How does a small helical protein grip a surface where aromatic and aliphatic side chains lie among long, positively charged ones? Nonpolar groups gain from being covered, while charged groups are costly to take out of water. That is the problem posed by this site on a DNA-binding transcriptional regulator of the ArsR family, from Actinomycetes.

The target sequence: MSGKEYPVPAADDIRLTDILRALSDPGRVKMLEVLSDGEYHPCSVDAFGLNVSKSTLSHHFKTMREAGLTTVRIQGRNFDVRLRKAELDERFPGLIDALTSTNAVADLHRPKDAADTNDA

The starting minibinder, 93 residues long: QSSVEYYEERAYRGIVAELKKEPDPSSKESALDAIVDFFRENIGENVEVRELYTKYYEELEARKVKNGEDILRFIREFARALAELLEEQARRQ

Modelled complex:
Amino acid sequence: MSGKEYPVPAADDIRLTDILRALSDPGRVKMLEVLSDGEYHPCSVDAFGLNVSKSTLSHHFKTMREAGLTTVRIQGRNFDVRLRKAELDERFPGLIDALTSTNAVADLHRPKDAADTNDA
Amino acid sequence: QSSVEYYEERAYRGIVAELKKEPDPSSKESALDAIVDFFRENIGENVEVRELYTKYYEELEARKVKNGEDILRFIREFARALAELLEEQARRQ
């Protein structure tokens, strides 16, 4: 079994409006926060700290891939996802950093929302 | 019910088409590669399908495979399980 990264939209085909549409959901913004390190993460609810069904998580992965944000690697039985950070930084300088900055993240995690998701 | 048979046959034929592109279609590695290639860019997006693949990956690793017919039987088993999962997902919306 070989490790594979699957086909993704060419970097020149990524559109800002598609990115913004993909990030109009708080869950997908949380996924972006986790993925912002540019590293591979398991394709699981636990890896992203989400409180959603598997079907909802599946939709999130599809939406982010189709927007050009993510790519998947398969090694044996392991499925991992990462942000296409180098490509996105080249096409949209400063965008990912702005969306994941401390001020932007703090606004998304207002105490009411943070208390709902991470108390246990 | 009838959608399960439809999904099973589509999946089986699609995976076998990928298997036929492999240099050694009677190997376990080729069977798993064929399954992955059948899904292409969307494998891993359906979390439950990913879990099914992992289960069958382990099943195939443990299985004694003598020839290509053993591989085709394994692919049929996976295709059936996939079809049942997709039917279950459709019932949940």

Every structure and every shift in binding described here comes from computation, not from measurement. Each mutant is compared with the parent sequence, meaning the best design so far, and its changes are carried forward only if it ranks higher. All changes are in the binder.

What would you expect from Glu45→Gln? This loop glutamate forms a salt bridge with the target's Arg65, rests against its Phe61 and Lys62, and makes a backbone hydrogen bond to its Ser58.

Expect much weaker binding. No reliable bound arrangement emerges. Glutamine has nearly the shape of glutamate but no charge, which suggests that the salt bridge matters.

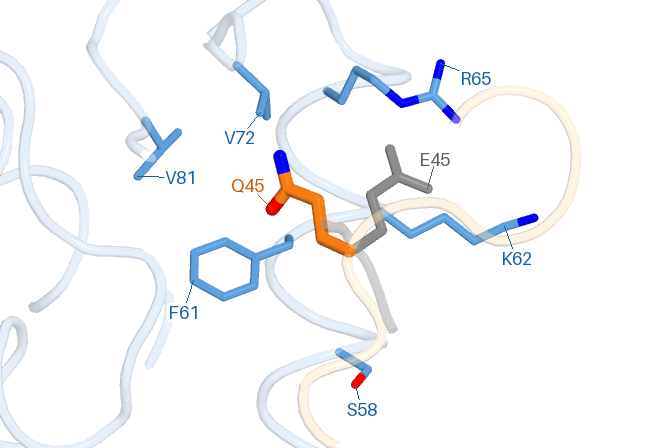
Glu45→Gln laid onto the parent's pose near target Ser58, Phe61, Lys62 and Arg65, with the old side chain gray, the new one orange and target residues blue. The close-ups each come from a single predicted structure, whose polar contacts are dashed; only those that persist from model to model count as bonds in the text.

Does Gly44→Met/Glu45→Tyr improve binding? Binder Gly44 only grazes target Cys43, Phe61 and Phe79, while its neighbor supplies the salt bridge.

No, predicted binding is worse. The methionine reaches target Cys43, Val72, Ile74 and Phe79, and the tyrosine lies against target Lys62 and Arg65. The added packing apparently fails to repay the lost salt bridge and hydrogen bond.

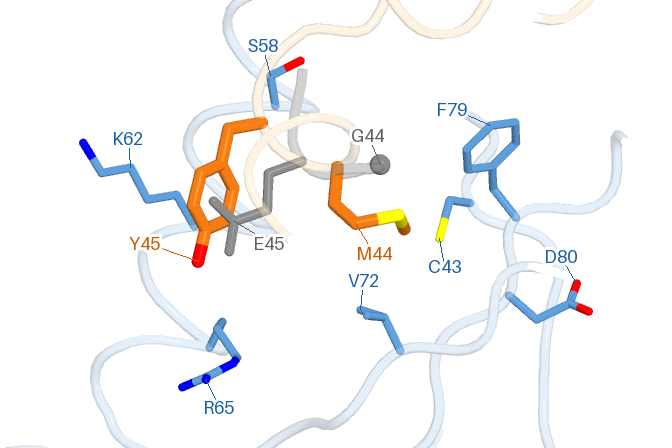
Gly44→Met/Glu45→Tyr beside target Cys43, Lys62, Arg65, Val72 and Phe79.

Does Gly44→Phe/Glu45→Ile, replacing the same glycine and salt-bridging glutamate, weaken binding?

Yes, it is predicted to. The binder shifts, leaving the phenylalanine without a steady partner and the isoleucine on target Tyr6 and Phe79. Its second helix gains contacts with target Lys4 and Glu5, but binder Ile43 leaves target Ile74 and Phe79. Losing the glutamate may again remove an anchor.

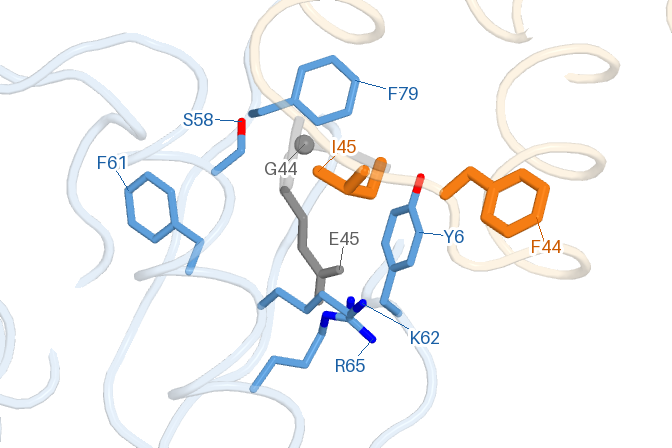
Gly44→Phe/Glu45→Ile with target Tyr6, Phe61, Arg65 and Phe79.

Does Glu51→Lys/Tyr57→Ile make a better binder? In the binder's third helix, Glu51 pairs with target Lys54, and Tyr57 covers target Gly76 and Arg77.

No, a far worse one in the prediction, with no dependable placement on the target. Facing lysine with lysine and removing a broad ring could both be costly, and this mutant cannot separate them.

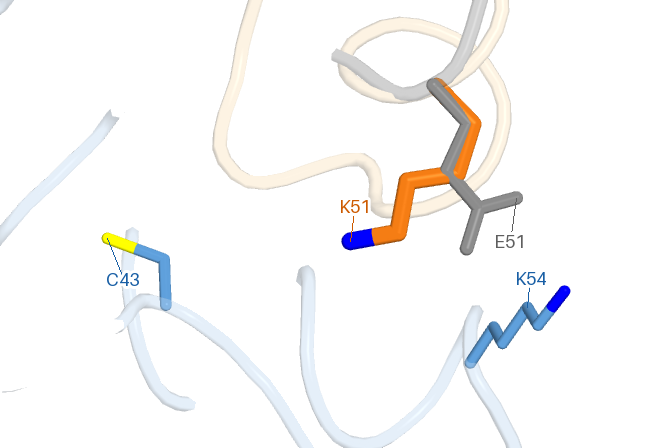
Glu51→Lys laid onto the parent's pose near target Cys43 and Lys54.

Is Asn42→Glu helpful, harmful or neutral? This asparagine, late in the second helix, just brushes target Arg65.

Neutral, by the computed ranking. The glutamate only skims target Tyr6 and finds no salt bridge, so extra negative charge seems to offer little without a partner. Elsewhere, binder Asp33 and Glu41 pick up target Met1 and Tyr6, respectively, while binder Ile43 loses target Ile74.

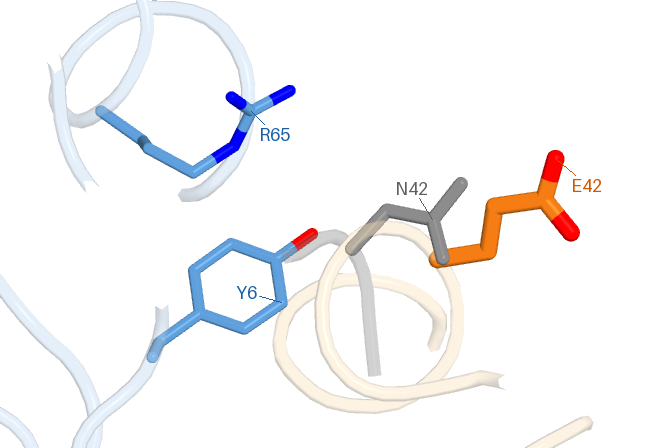
Asn42→Glu with target Tyr6 and Arg65.

Is the Glu45→Lys mutant a better binder than the parent sequence? It reverses the loop charge that pairs with target Arg65.

No, it is predicted to be far poorer, and the complex is uncertain. Lysine would probably be repelled by target Lys62 and Arg65, consistent with the decline of every mutant lacking this glutamate.

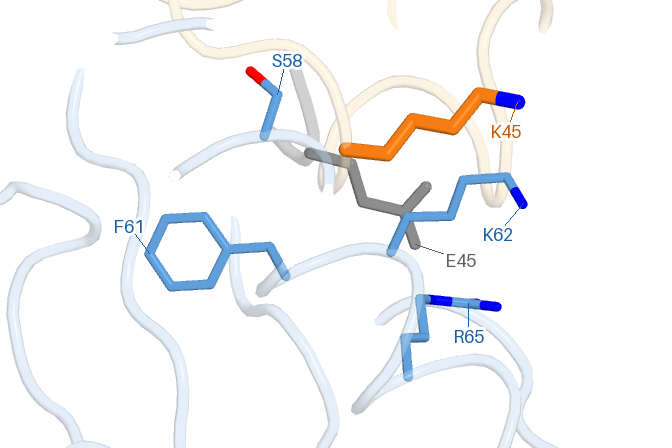
Glu45→Lys with target Ser58, Phe61, Lys62 and Arg65.

What would you expect from Arg40→Lys, in the second helix, where the arginine lies against target Tyr6?

Expect weaker binding. The model cannot place this mutant with confidence. Since the charge is preserved, the difference may lie in arginine's longer reach or its flat guanidinium group, which suits an aromatic neighbor.

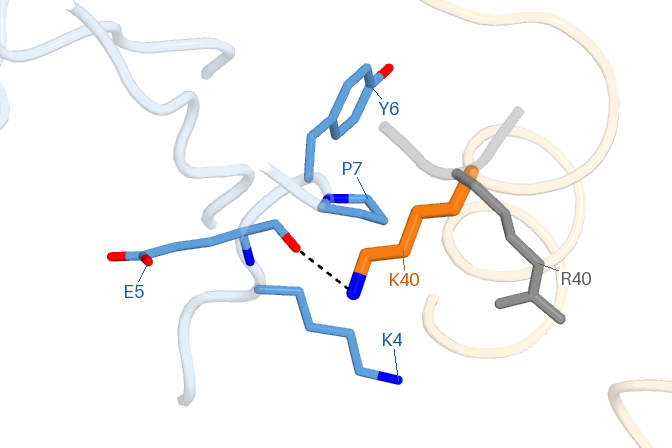
Arg40→Lys beside target Lys4, Glu5, Tyr6 and Pro7.

Does Glu29→Trp/Val36→Met improve binding? In the second helix, Glu29 hardly reaches target Met1, while Val36 touches target Tyr6 and Ile74 and has a backbone hydrogen bond to that tyrosine.

No, computed binding is worse. No trustworthy complex is available to explain why, though either larger side chain might fit poorly.

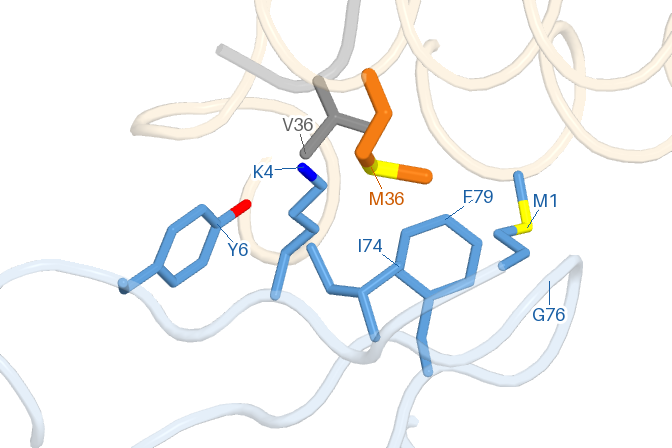
Val36→Met with target Tyr6, Ile74 and Phe79.

Does Arg50→Leu/Thr54→Lys weaken binding? In the third helix, Arg50 contacts target Cys43 and Phe79 and hydrogen-bonds to the cysteine's backbone, while Thr54 leans on target Arg77.

No, predicted binding strengthens, and this becomes the parent sequence. Leucine keeps only the contact with target Phe79, the new lysine lies against target Arg77 despite their like charges, and binder Ile43 loses target Ile74. These contacts do not explain the gain. Possibly leucine is cheaper than arginine to bury on a nonpolar patch, but neither change is tested alone.

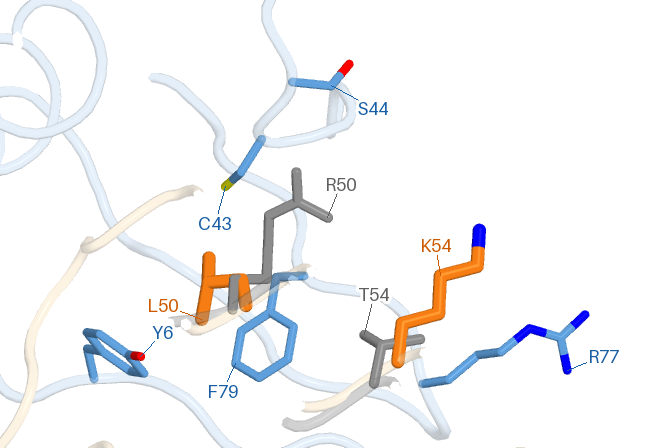
Arg50→Leu/Thr54→Lys with target Tyr6, Cys43, Arg77 and Phe79.

Does Val47→Asp make a better binder? Early in the third helix, this valine nestles among target Lys54, Leu57, Ser58 and Phe61, with a backbone hydrogen bond to the serine.

No, a far worse one is predicted, without a convincing bound structure. Aspartate probably pays heavily for shedding water in this partly nonpolar niche, even with a lysine nearby.

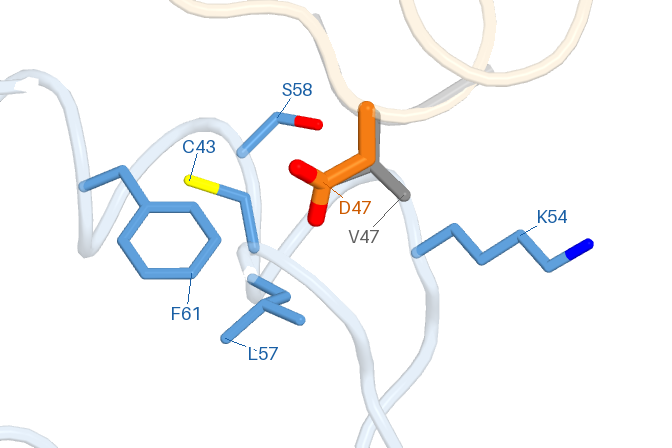
Val47→Asp laid onto the parent's pose among target Lys54, Leu57, Ser58 and Phe61.

How would you rate Asp33→Met/Lys54→Tyr? Binder Asp33, in the second helix, touches target Met1, and binder Lys54 sits against the similarly charged target Arg77.

It hurts predicted binding badly, and the docking becomes uncertain. Removing a like-charge pairing sounds attractive, but the bulky ring or the loss of the aspartate may cost more.

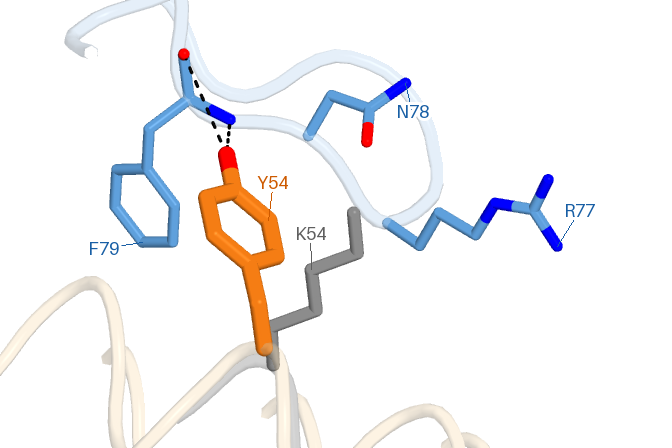
Binder Lys54→Tyr near target Arg77, Asn78 and Phe79.

Would you choose Phe39→Ile/Glu58→Asp over the parent sequence? Phe39, in the binder's second helix, meets target Phe79, while Glu58, in its third, lies along target Arg77 and forms a salt bridge with it.

Yes, it is the better binder in the prediction, and both changes are kept. Isoleucine still meets target Phe79, and aspartate holds the salt bridge with less packing. Smaller side chains may fit more comfortably, though the contacts give no clear reason.

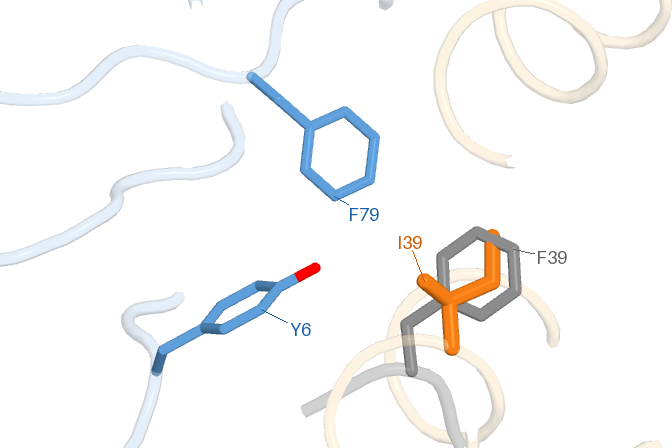
Phe39→Ile beside target Tyr6 and Phe79.

What would you expect from Tyr57→Gln, which removes the third-helix ring covering target Gly76 and Arg77?

Expect much weaker binding. Glutamine still touches the arginine but misses the glycine, and binder Arg40 loses a hydrogen bond to the backbone of target Glu5. A flat ring probably covers the backbone at a glycine better than a flexible polar chain does, which also fits the earlier mutant carrying isoleucine here.

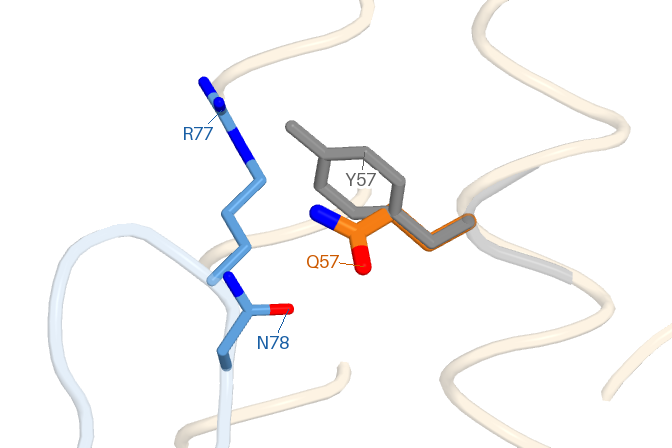
Tyr57→Gln near target Arg77 and Asn78, with the parent binder laid onto the new pose.

Does Val36→Leu/Tyr53→Phe improve binding? Binder Val36 now touches target Ile74. Tyr53, in the third helix, rests on target Arg77 and Phe79 and hydrogen-bonds to the backbone of target Gly76.

No, modelled binding is worse. Phenylalanine keeps the packing but lacks the hydroxyl for that bond. Leucine adds target Phe79 as binder Ile39 loses it, binder Asp33 leaves target Met1, and binder Asp58 settles against target Arg77. The missing hydrogen bond is a plausible cause, as is crowding by leucine.

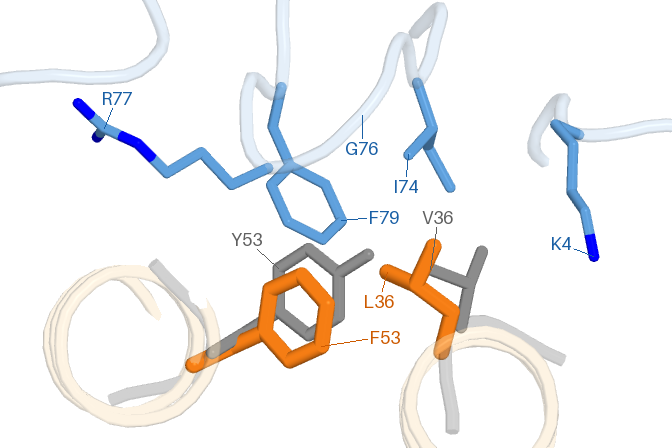
Val36→Leu/Tyr53→Phe with target Ile74, Gly76, Arg77 and Phe79.

Does Leu50→Trp weaken binding? It puts a much larger side chain where leucine touches only target Phe79.

No, predicted binding strengthens, and the change joins the parent sequence. Tryptophan spans target Tyr6, Cys43, Phe61, Val72 and Phe79 and hydrogen-bonds to the tyrosine. It seems to fill this nonpolar patch better than leucine or arginine, enough to outweigh the lost backbone hydrogen bond between binder Glu45 and target Ser58.

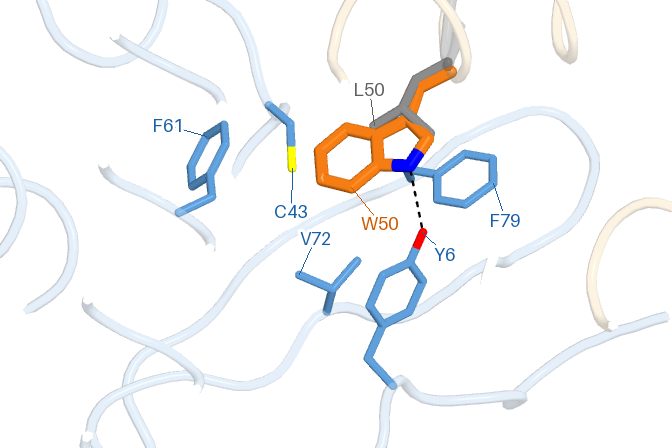
Leu50→Trp among target Tyr6, Cys43, Phe61, Val72 and Phe79.

Does Glu29→Val/Val47→Ala make a better binder? Binder Glu29 is still at the fringe near target Met1, and binder Val47 sits among target Lys54, Leu57, Ser58 and Phe61.

No, it is computed to be far worse, with no settled binding position. Alanine likely underfills the valine's niche, although the change at position 29 may contribute.

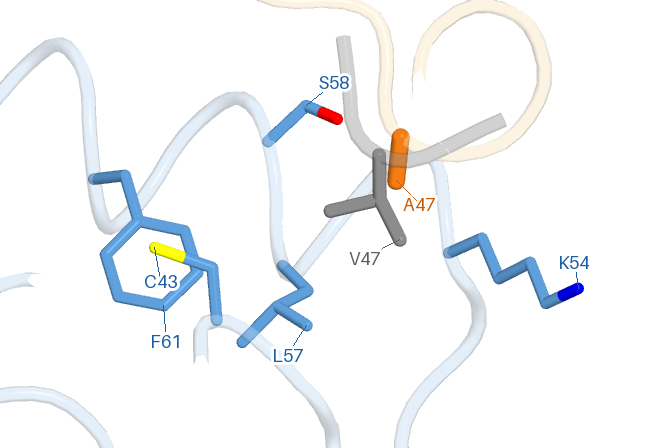
Val47→Ala with target Lys54, Leu57, Ser58 and Phe61.

Does Tyr53→Leu/Lys54→Asp help, hurt or make no difference? Binder Tyr53 lies on target Arg77 and Phe79, and binder Lys54 remains against that arginine.

It hurts predicted binding greatly, and no reliable complex results. Aspartate could in principle pair with the arginine, but losing the aromatic ring, the lysine's long chain or some helix stability may dominate.

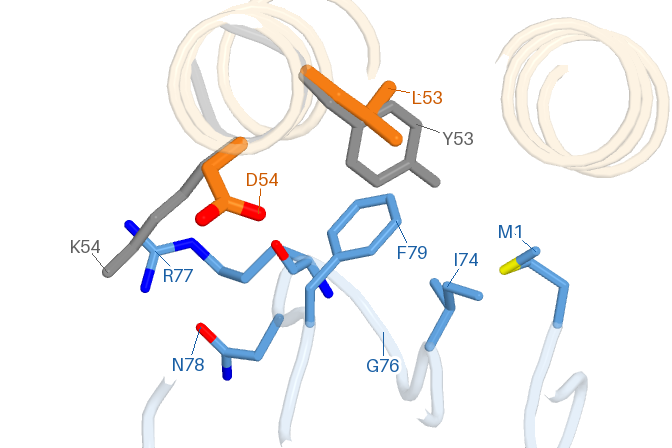
Binder Tyr53→Leu/Lys54→Asp laid onto the parent's pose near target Gly76, Arg77 and Phe79.

Which design comes out best overall? It carries Phe39→Ile/Arg50→Trp/Thr54→Lys/Glu58→Asp, has a confidently modelled interface, and is predicted to bind far better than the start.

Its sequence: QSSVEYYEERAYRGIVAELKKEPDPSSKESALDAIVDFIRENIGENVEVWELYKKYYDELEARKVKNGEDILRFIREFARALAELLEEQARRQ

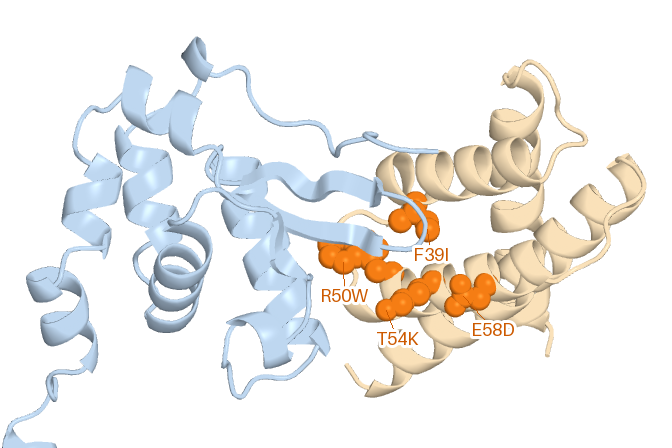
The whole final complex, with the target pale blue, the binder pale orange and side chains that differ from the start as orange spheres.

What, then, does this target want from a binder? The predictions favor a nonpolar center, with tryptophan at binder position 50 against target Tyr6, Phe61 and Phe79, and valine at 47 beside target Leu57. They favor tyrosine at binder position 57 over target Gly76 and Arg77, and arginine at 40 along target Tyr6. Binder Val36, Ile39, Tyr53 and Lys54 also belong to the preferred set, though their evidence comes only from paired changes.

Around that center, the best model pairs binder acids with target bases: Glu45 with Arg65, the best-supported pair, then Glu51 with Lys54, Asp58 with Arg77 and the untested Asp37 with Lys4. The predictions argue against neutralizing or reversing the charge at binder position 45, charging or probably shrinking position 47, and giving up the rings at 53 and 57. They also caution against choosing by charge alone, since the favored side chains must suit the shape of their neighbors too.